Target, the ribonuclease P protein component from Lutibacter: MRSILGKEEKLKHRKLIEQLFKEGLRINSNGIQLVYLKIQHKGTFPIKVGFSVPKRIMKLAVDRNRLKRRMREVYRKNKHLFYKNISEQYIFMFIYTAKDELKYLEIEELILNLQLKFINKIEENEKKI

Starting design, a 63-residue minibinder: MTYEEKVKKLKSNKEFKAAFLVGYLFMGGEEAEKKLKELKSTEELEKFFKEGMKLVEEDLFNN

Folding the sequences together gives this model.
């Protein structure tokens, strides 16, 4: 049985999304960007996450939804890698920026690259004391 | 004020940076830059940001 991301893991609050773009940091992986912000939010999950495929990138809704599902599935399978070095809460948004429709494995490579970059960035800021 | 000082002041504006990021990602860099050059007030900048946020929300919650 296949599960979708839990309701508490989804980034749904307009104010948090606005704050993410006002204060968040950006990481690129040549086709997918991660915008993230360290901020306390309600719930027990370390990360609330959103997935976006802008209409300017993909005109047809069926294509945008397919790409969102691919990104979501890759994240779901690998979210433990994002969790292992954080002690505080974050909000994430993965934003598709590639010009072409990427296959599942290509998206996986990009998101895993973003994971490595994210860990490196937060090790500079989130040292254990 | 020199051109370099104007650019530096604009880049440090938090509201401008947020509007530019949303515009760049969801409207396109050329379109965002054109529209942001025409803005003359903080109120217009916030309106532009809110327009961009509608695109973000539409993409996140609708299809």
């Amino acid at each position: 049985m296949r599960s979708i991301l839990g309701k508490e893991e989804k980034l749904k609050h307009r104010k948090l999304i606005e704050q993410l773009f006002k204060e968040g940091l950006r990481i690129n992986s040549n086709g997918i960007q991660l915008v993230y912000l360290k901020i306390q939010h309600k719930g027990t999950f370390p990360i609330k996450v959103g997935f976006s495929v802008p209409k300017r990138i993909m005109k047809l809704a069926v294509d945008r939804n397919r790409l969102k599902r691919r990104m979501r599935e890759v994240y779901r399978k690998n979210k433990h890698l994002f969790y292992k070095n954080i002690s505080e809460q974050y909000i994430f948004m993965f934003i598709y920026t590639a010009k072409d429709e990427l296959k599942y494995l290509e998206i996986e490579e990009l998101i895993l690259n973003l994971q490595l970059k994210f860990i490196n960035k937060i090790e500079e800021n989130e040292k254990k004391i | 004020m020199t051109y370099e000082e104007k650019v530096k002041k604009l880049k440090s504006n938090k509201e401008f940076k947020a509007a530019f990021l949303v515009g760049y990602l969801f409207m396109g860099g050329e379109e965002a830059e054109k529209k942001l050059k025409e803005l003359k007030s903080t109120e217009e900048l916030e309106k532009f940001f809110k327009e961009g946020m509608k695109l973000v929300e539409e993409d996140l919650f609708n299809n």

The target's site joins a helix bearing I17, E18, F21 and K22 to strands bearing S52 and M93, with basic R14, R56 and K68 around them. The binder meets it mainly through helices 2 and 4. All structures and changes in binding here are computed, not measured. Each design edits the reference, meaning the best binder so far.

## Design 1

Q: What do K14Y, L25V, E57R and N63T do together?

A: They are expected to hurt greatly, and leave the binder's placement uncertain. E57R turns a salt bridge with target R14 into likely repulsion, while N63T shortens a residue hydrogen-bonded to target N65. No single edit can be blamed.

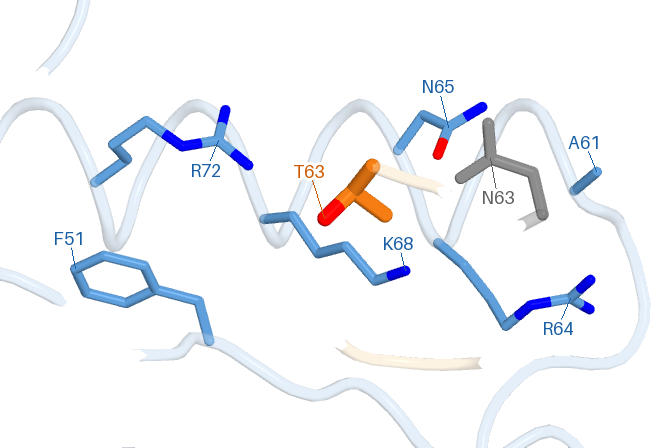
N63T laid onto the earlier pose near target R64 and N65, with the old side chain gray, the new orange and target residues blue. The close-ups each come from a single predicted structure, whose polar contacts are dashed; only those that persist from model to model count as bonds in the text.

## Design 2

Q: How does A18G, in helix 2, fare?

A: It is expected to help, and becomes the reference. Alanine rested against target K22, whereas glycine only grazes F21 and K22. Losing the methyl may let the helix settle differently: binder E15 gains a salt bridge to target K22, and binder K17 a hydrogen bond to target G24's backbone. Binder M53 and F61 lose contact with target F21 and I17, respectively.

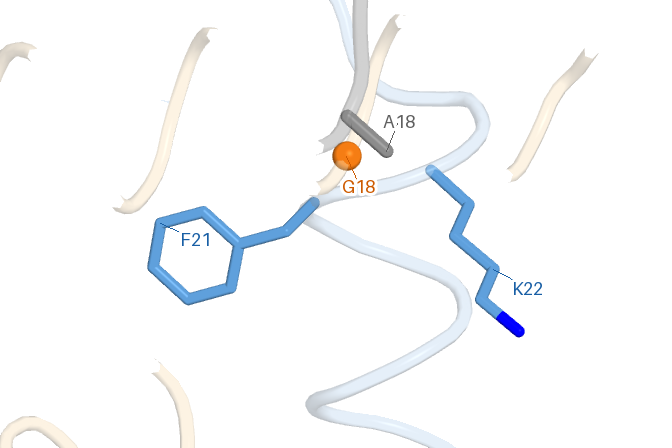
A18G beside target F21 and K22.

## Design 3

Q: What about L25I, M27D, F49Q and E57W?

A: This set is expected to hurt badly, and yields no reliable pose. F49Q removes a ring lying against target E18, F21 and K22, and E57W removes the charge paired with target R14. Either loss could contribute.

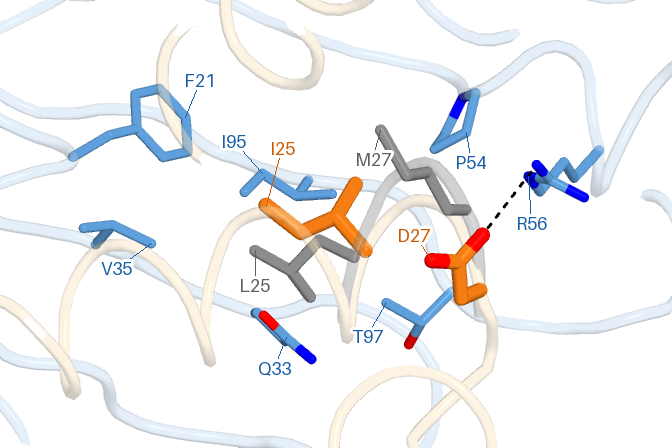
L25I and M27D near target F21, P54 and R56.

## Design 4

Q: What follows from F26Y, E58Y, D59K and L60I?

A: Together they are expected to hurt severely. Binder E58 and D59 formed salt bridges with target K55 and K68. The new contacts are uncertain, but removing both acids and adding lysine probably suits this basic patch poorly.

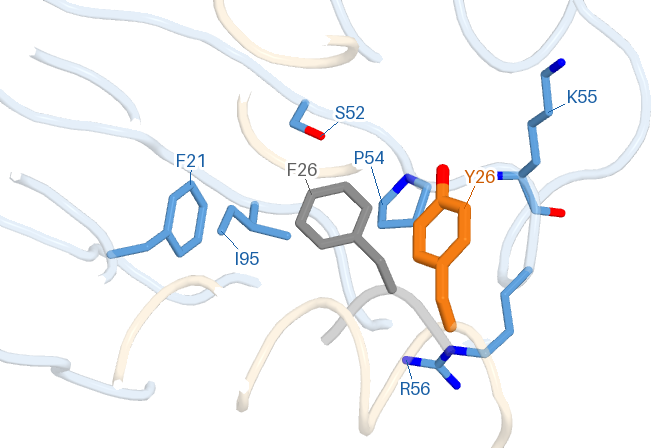
F26Y laid onto the earlier pose near target F21, S52 and P54.

## Design 5

Q: Does N63Q, at the binder's tail, matter?

A: Little change is expected, so the reference stays. Asparagine has no steady contact in this reference, and the longer glutamine merely brushes target N65 and K68.

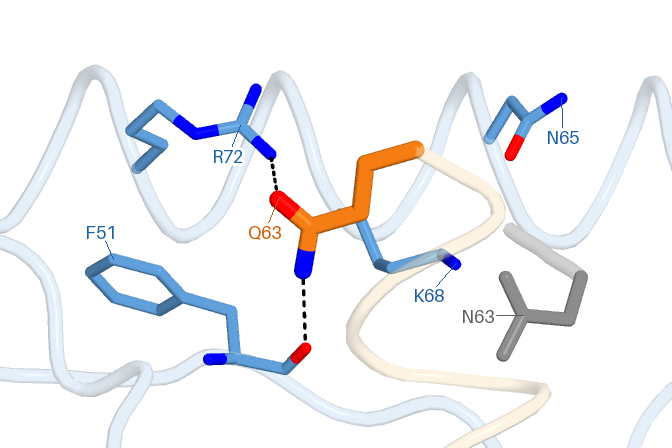
N63Q near target N65 and K68, with the old binder laid onto the new pose.

## Design 6

Q: What does L25Y do in helix 2?

A: It is expected to hurt. Tyrosine keeps leucine's backbone hydrogen bond to target R56, and adds a hydrogen bond to target Q33 and packing against Q33 and T97. However, binder V56 loses target M93, which may offset those gains.

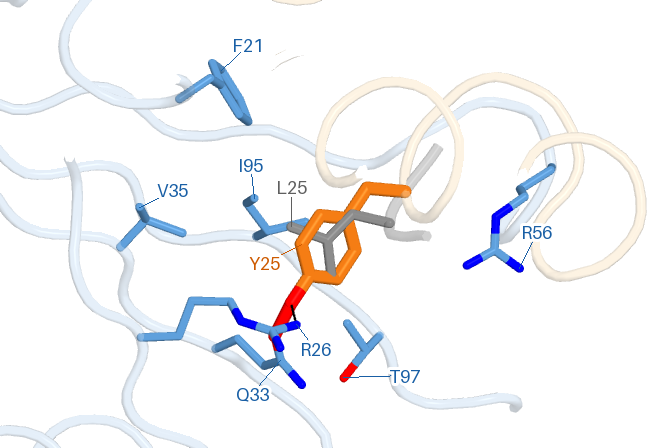
L25Y among target Q33, R56 and T97.

## Design 7

Q: How do K14Y, G28W, E46W and D59Y fare?

A: They are expected to hurt sharply, with no dependable placement. Binder K14 paired with target E23, while binder D59 paired with target K68 and hydrogen-bonded to S52 and the V53 backbone. Aromatic rings cannot supply those charges, a plausible part of the loss.

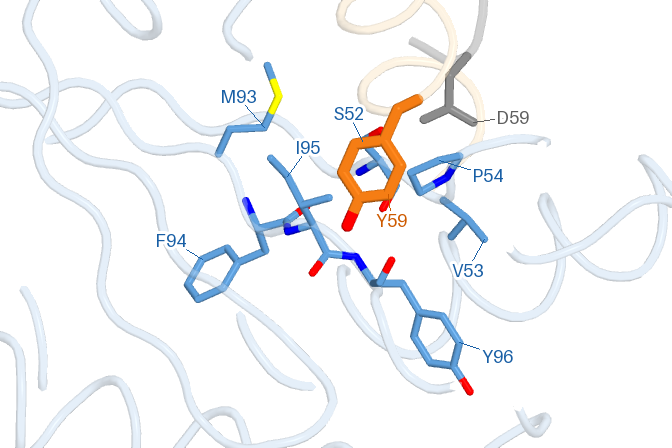
D59Y laid onto the earlier pose near target S52, V53 and P54.

## Design 8

Q: And E4D, in helix 1?

A: Predicted binding is about the same, and the edit is dropped. Neither acid holds a contact with the target.

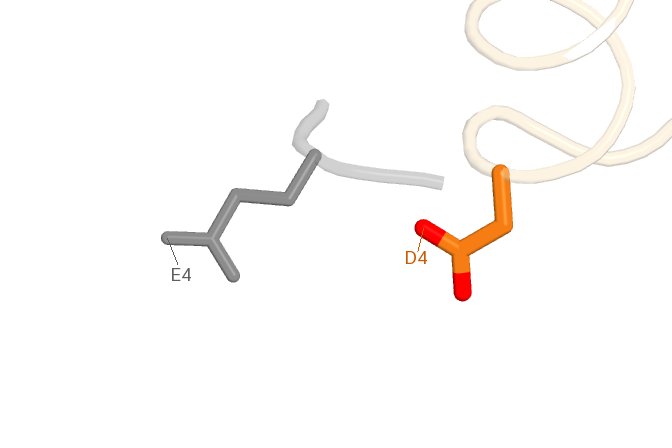
E4D, with the old binder laid onto the new pose and no target residue nearby.

## Design 9

Q: What comes of K6Y, also in helix 1?

A: The edit is expected to help, and joins A18G in the reference. Neither lysine nor tyrosine steadily touches the target, so the contacts do not explain the gain.

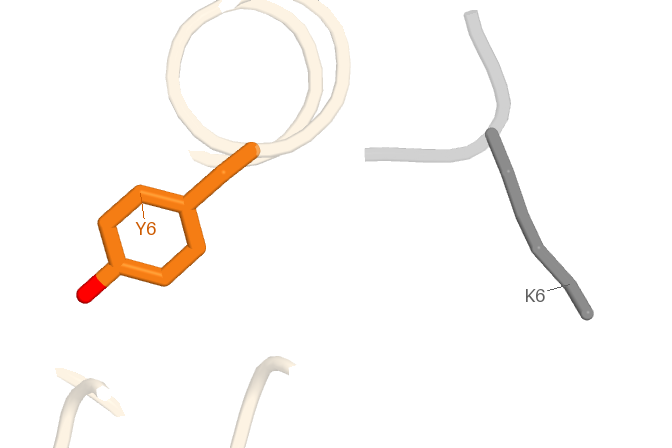
K6Y, with the old binder laid onto the new pose and no target residue nearby.

## Design 10

Q: What happens with G18S, V22L, L25Y and V56A?

A: The combination is expected to hurt greatly, and its pose is unresolved. Binder G18, V22 and V56 all bordered target F21. Adding bulk at the first two while trimming the third may spoil the fit around that ring.

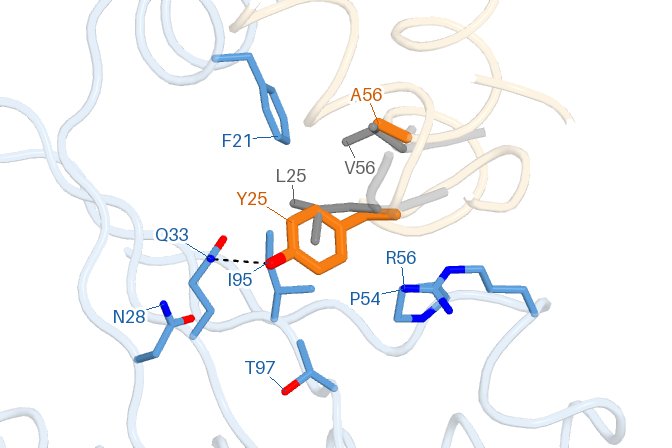
L25Y and V56A near target F21, Q33 and I95.

## Design 11

Q: How does L25Y alone fare now that the binder carries Y6?

A: It is expected to make little difference, and is not kept. Tyrosine again reaches target Q33 and T97, but the backbone bond to R56 disappears. Target K22 swaps its salt bridge from binder E15 to E46. Gains and losses may cancel.

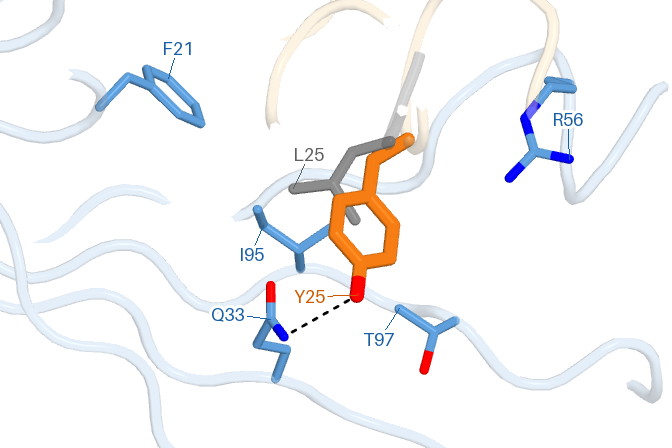
L25Y beside target F21, Q33 and T97.

## Design 12

Q: What about Y24F, M53R, L60F and N63Q?

A: These are expected to hurt badly, leaving no trustworthy pose. M53R puts a charge where methionine lay against target I17 and E18. L60F may crowd the spot leucine filled at target G50 and M93. Neither effect is isolated.

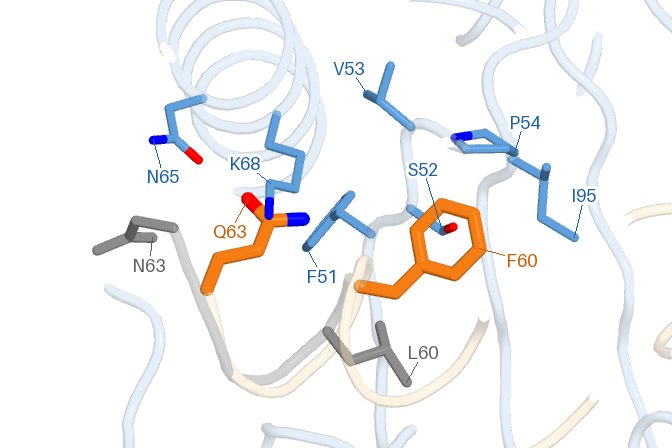
L60F and N63Q laid onto the earlier pose near target F51, S52 and N65.

## Design 13

Q: What do L21V, F26G, K50M and V56N do?

A: They are expected to hurt severely. Binder L21, F26 and V56 all pressed against target F21, and their smaller or polar replacements hold no contacts. The binder shifts, its E15 moving from target K22 to target L25, R26 and K121. Lost hydrophobic packing probably outweighs any relief from removing binder K50's charge near target R14.

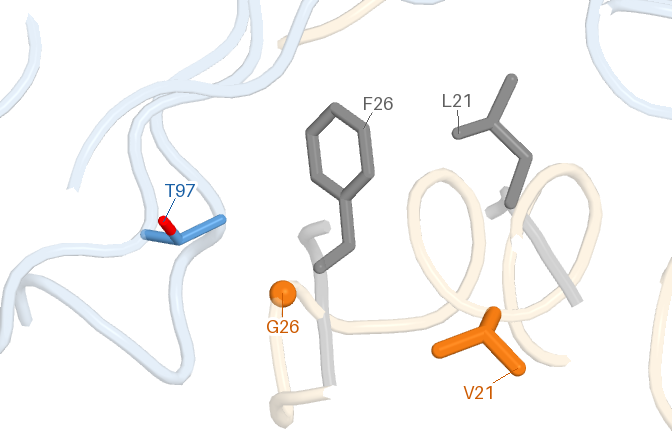
F26G and L21V with target T97, the old binder laid onto the new pose.

## Design 14

Q: What do V22L, L25Y, E38K and N63Q do?

A: They are expected to help, and all four enter the reference. Binder L22 keeps valine's contact with target F21. Binder Y25 retains the backbone bond to target R56, hydrogen-bonds to Q33, and lies against F21, R26, Q33, V35, I95 and T97. A ring with a polar tip suits this mixed surface. Binder K38 and Q63 make no steady contacts, so the helix 2 edits are plausible contributors, though the credit cannot be divided.

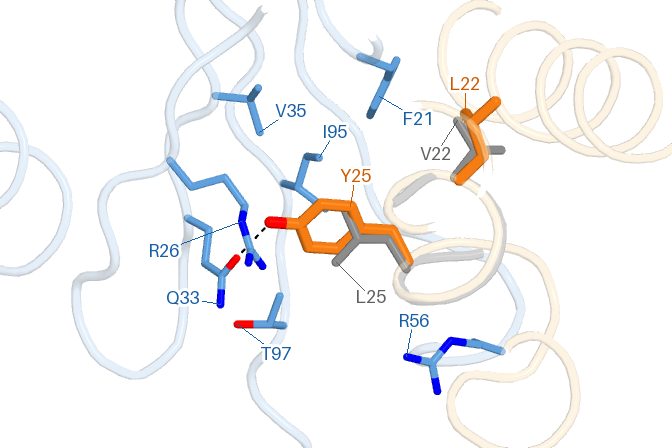
L25Y and V22L among target F21, R26, Q33 and V35.

## Design 15

Q: How does G29E, in the loop after helix 2, fare?

A: It is expected to hurt greatly. Glycine skimmed target R56, but glutamate finds no lasting partner despite its complementary charge. Binder Y25 trades target F21 and R26 for S52 and P54, suggesting that the loop positions this ring.

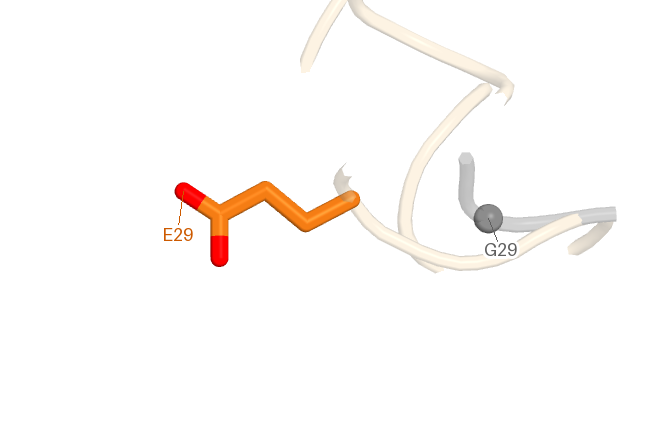
G29E, with the old binder laid onto the new pose and no target residue nearby.

## Design 16

Q: What does G29A do?

A: This too is expected to hurt greatly. The light contact with target R56 goes, and binder Y25 loses target R26, V35 and T97. Since a methyl suffices, the loop probably needs glycine's small size or backbone freedom.

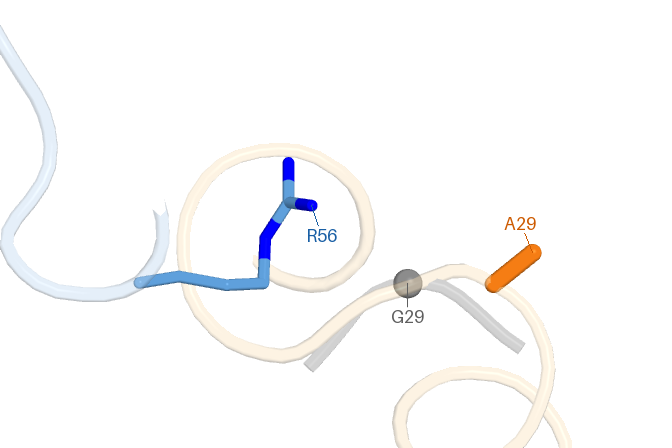
G29A near target R56.

## What the target wants

Design 14 is the best overall, and is predicted to bind far better than the start. It carries K6Y, A18G, V22L, L25Y, E38K and N63Q.

Its sequence: MTYEEYVKKLKSNKEFKGAFLLGYYFMGGEEAEKKLKKLKSTEELEKFFKEGMKLVEEDLFNQ

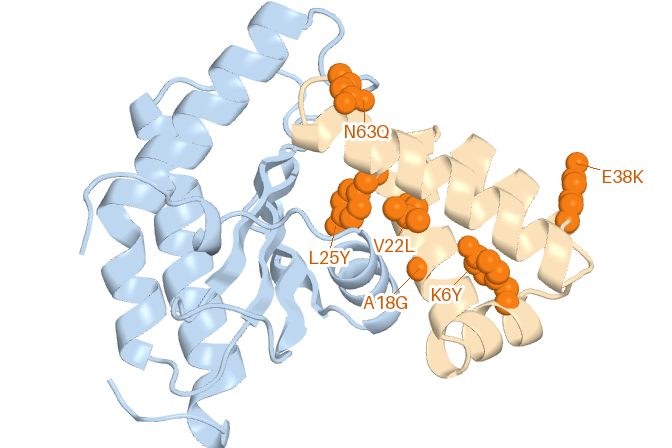
The final complex, target pale blue and binder pale orange, with side chains that differ from the start as orange spheres.

The predictions favor hydrophobic side chains around target F21, supplied by binder L21, L22, F26 and V56. Binder F49 and M53 extend this cover along the target helix, and binder L60 reaches target G50, F51 and M93. Tyrosine at binder position 25 can span helix and strands, but depends on context, bringing no predicted gain alone.

Around that core, they favor complementary charges: binder E15, E57 and D59 opposite target K22, R14 and K68, and binder K14 opposite target E23. Backbone hydrogen bonds from binder Y24 and Y25 hold target R56.

Glycine is favored at binder positions 18 and 29, where single edits give the clearest evidence. The predictions argue against adding a side chain at 29 and, less certainly because those edits came in groups, against stripping the interface acids or making the core smaller or more polar.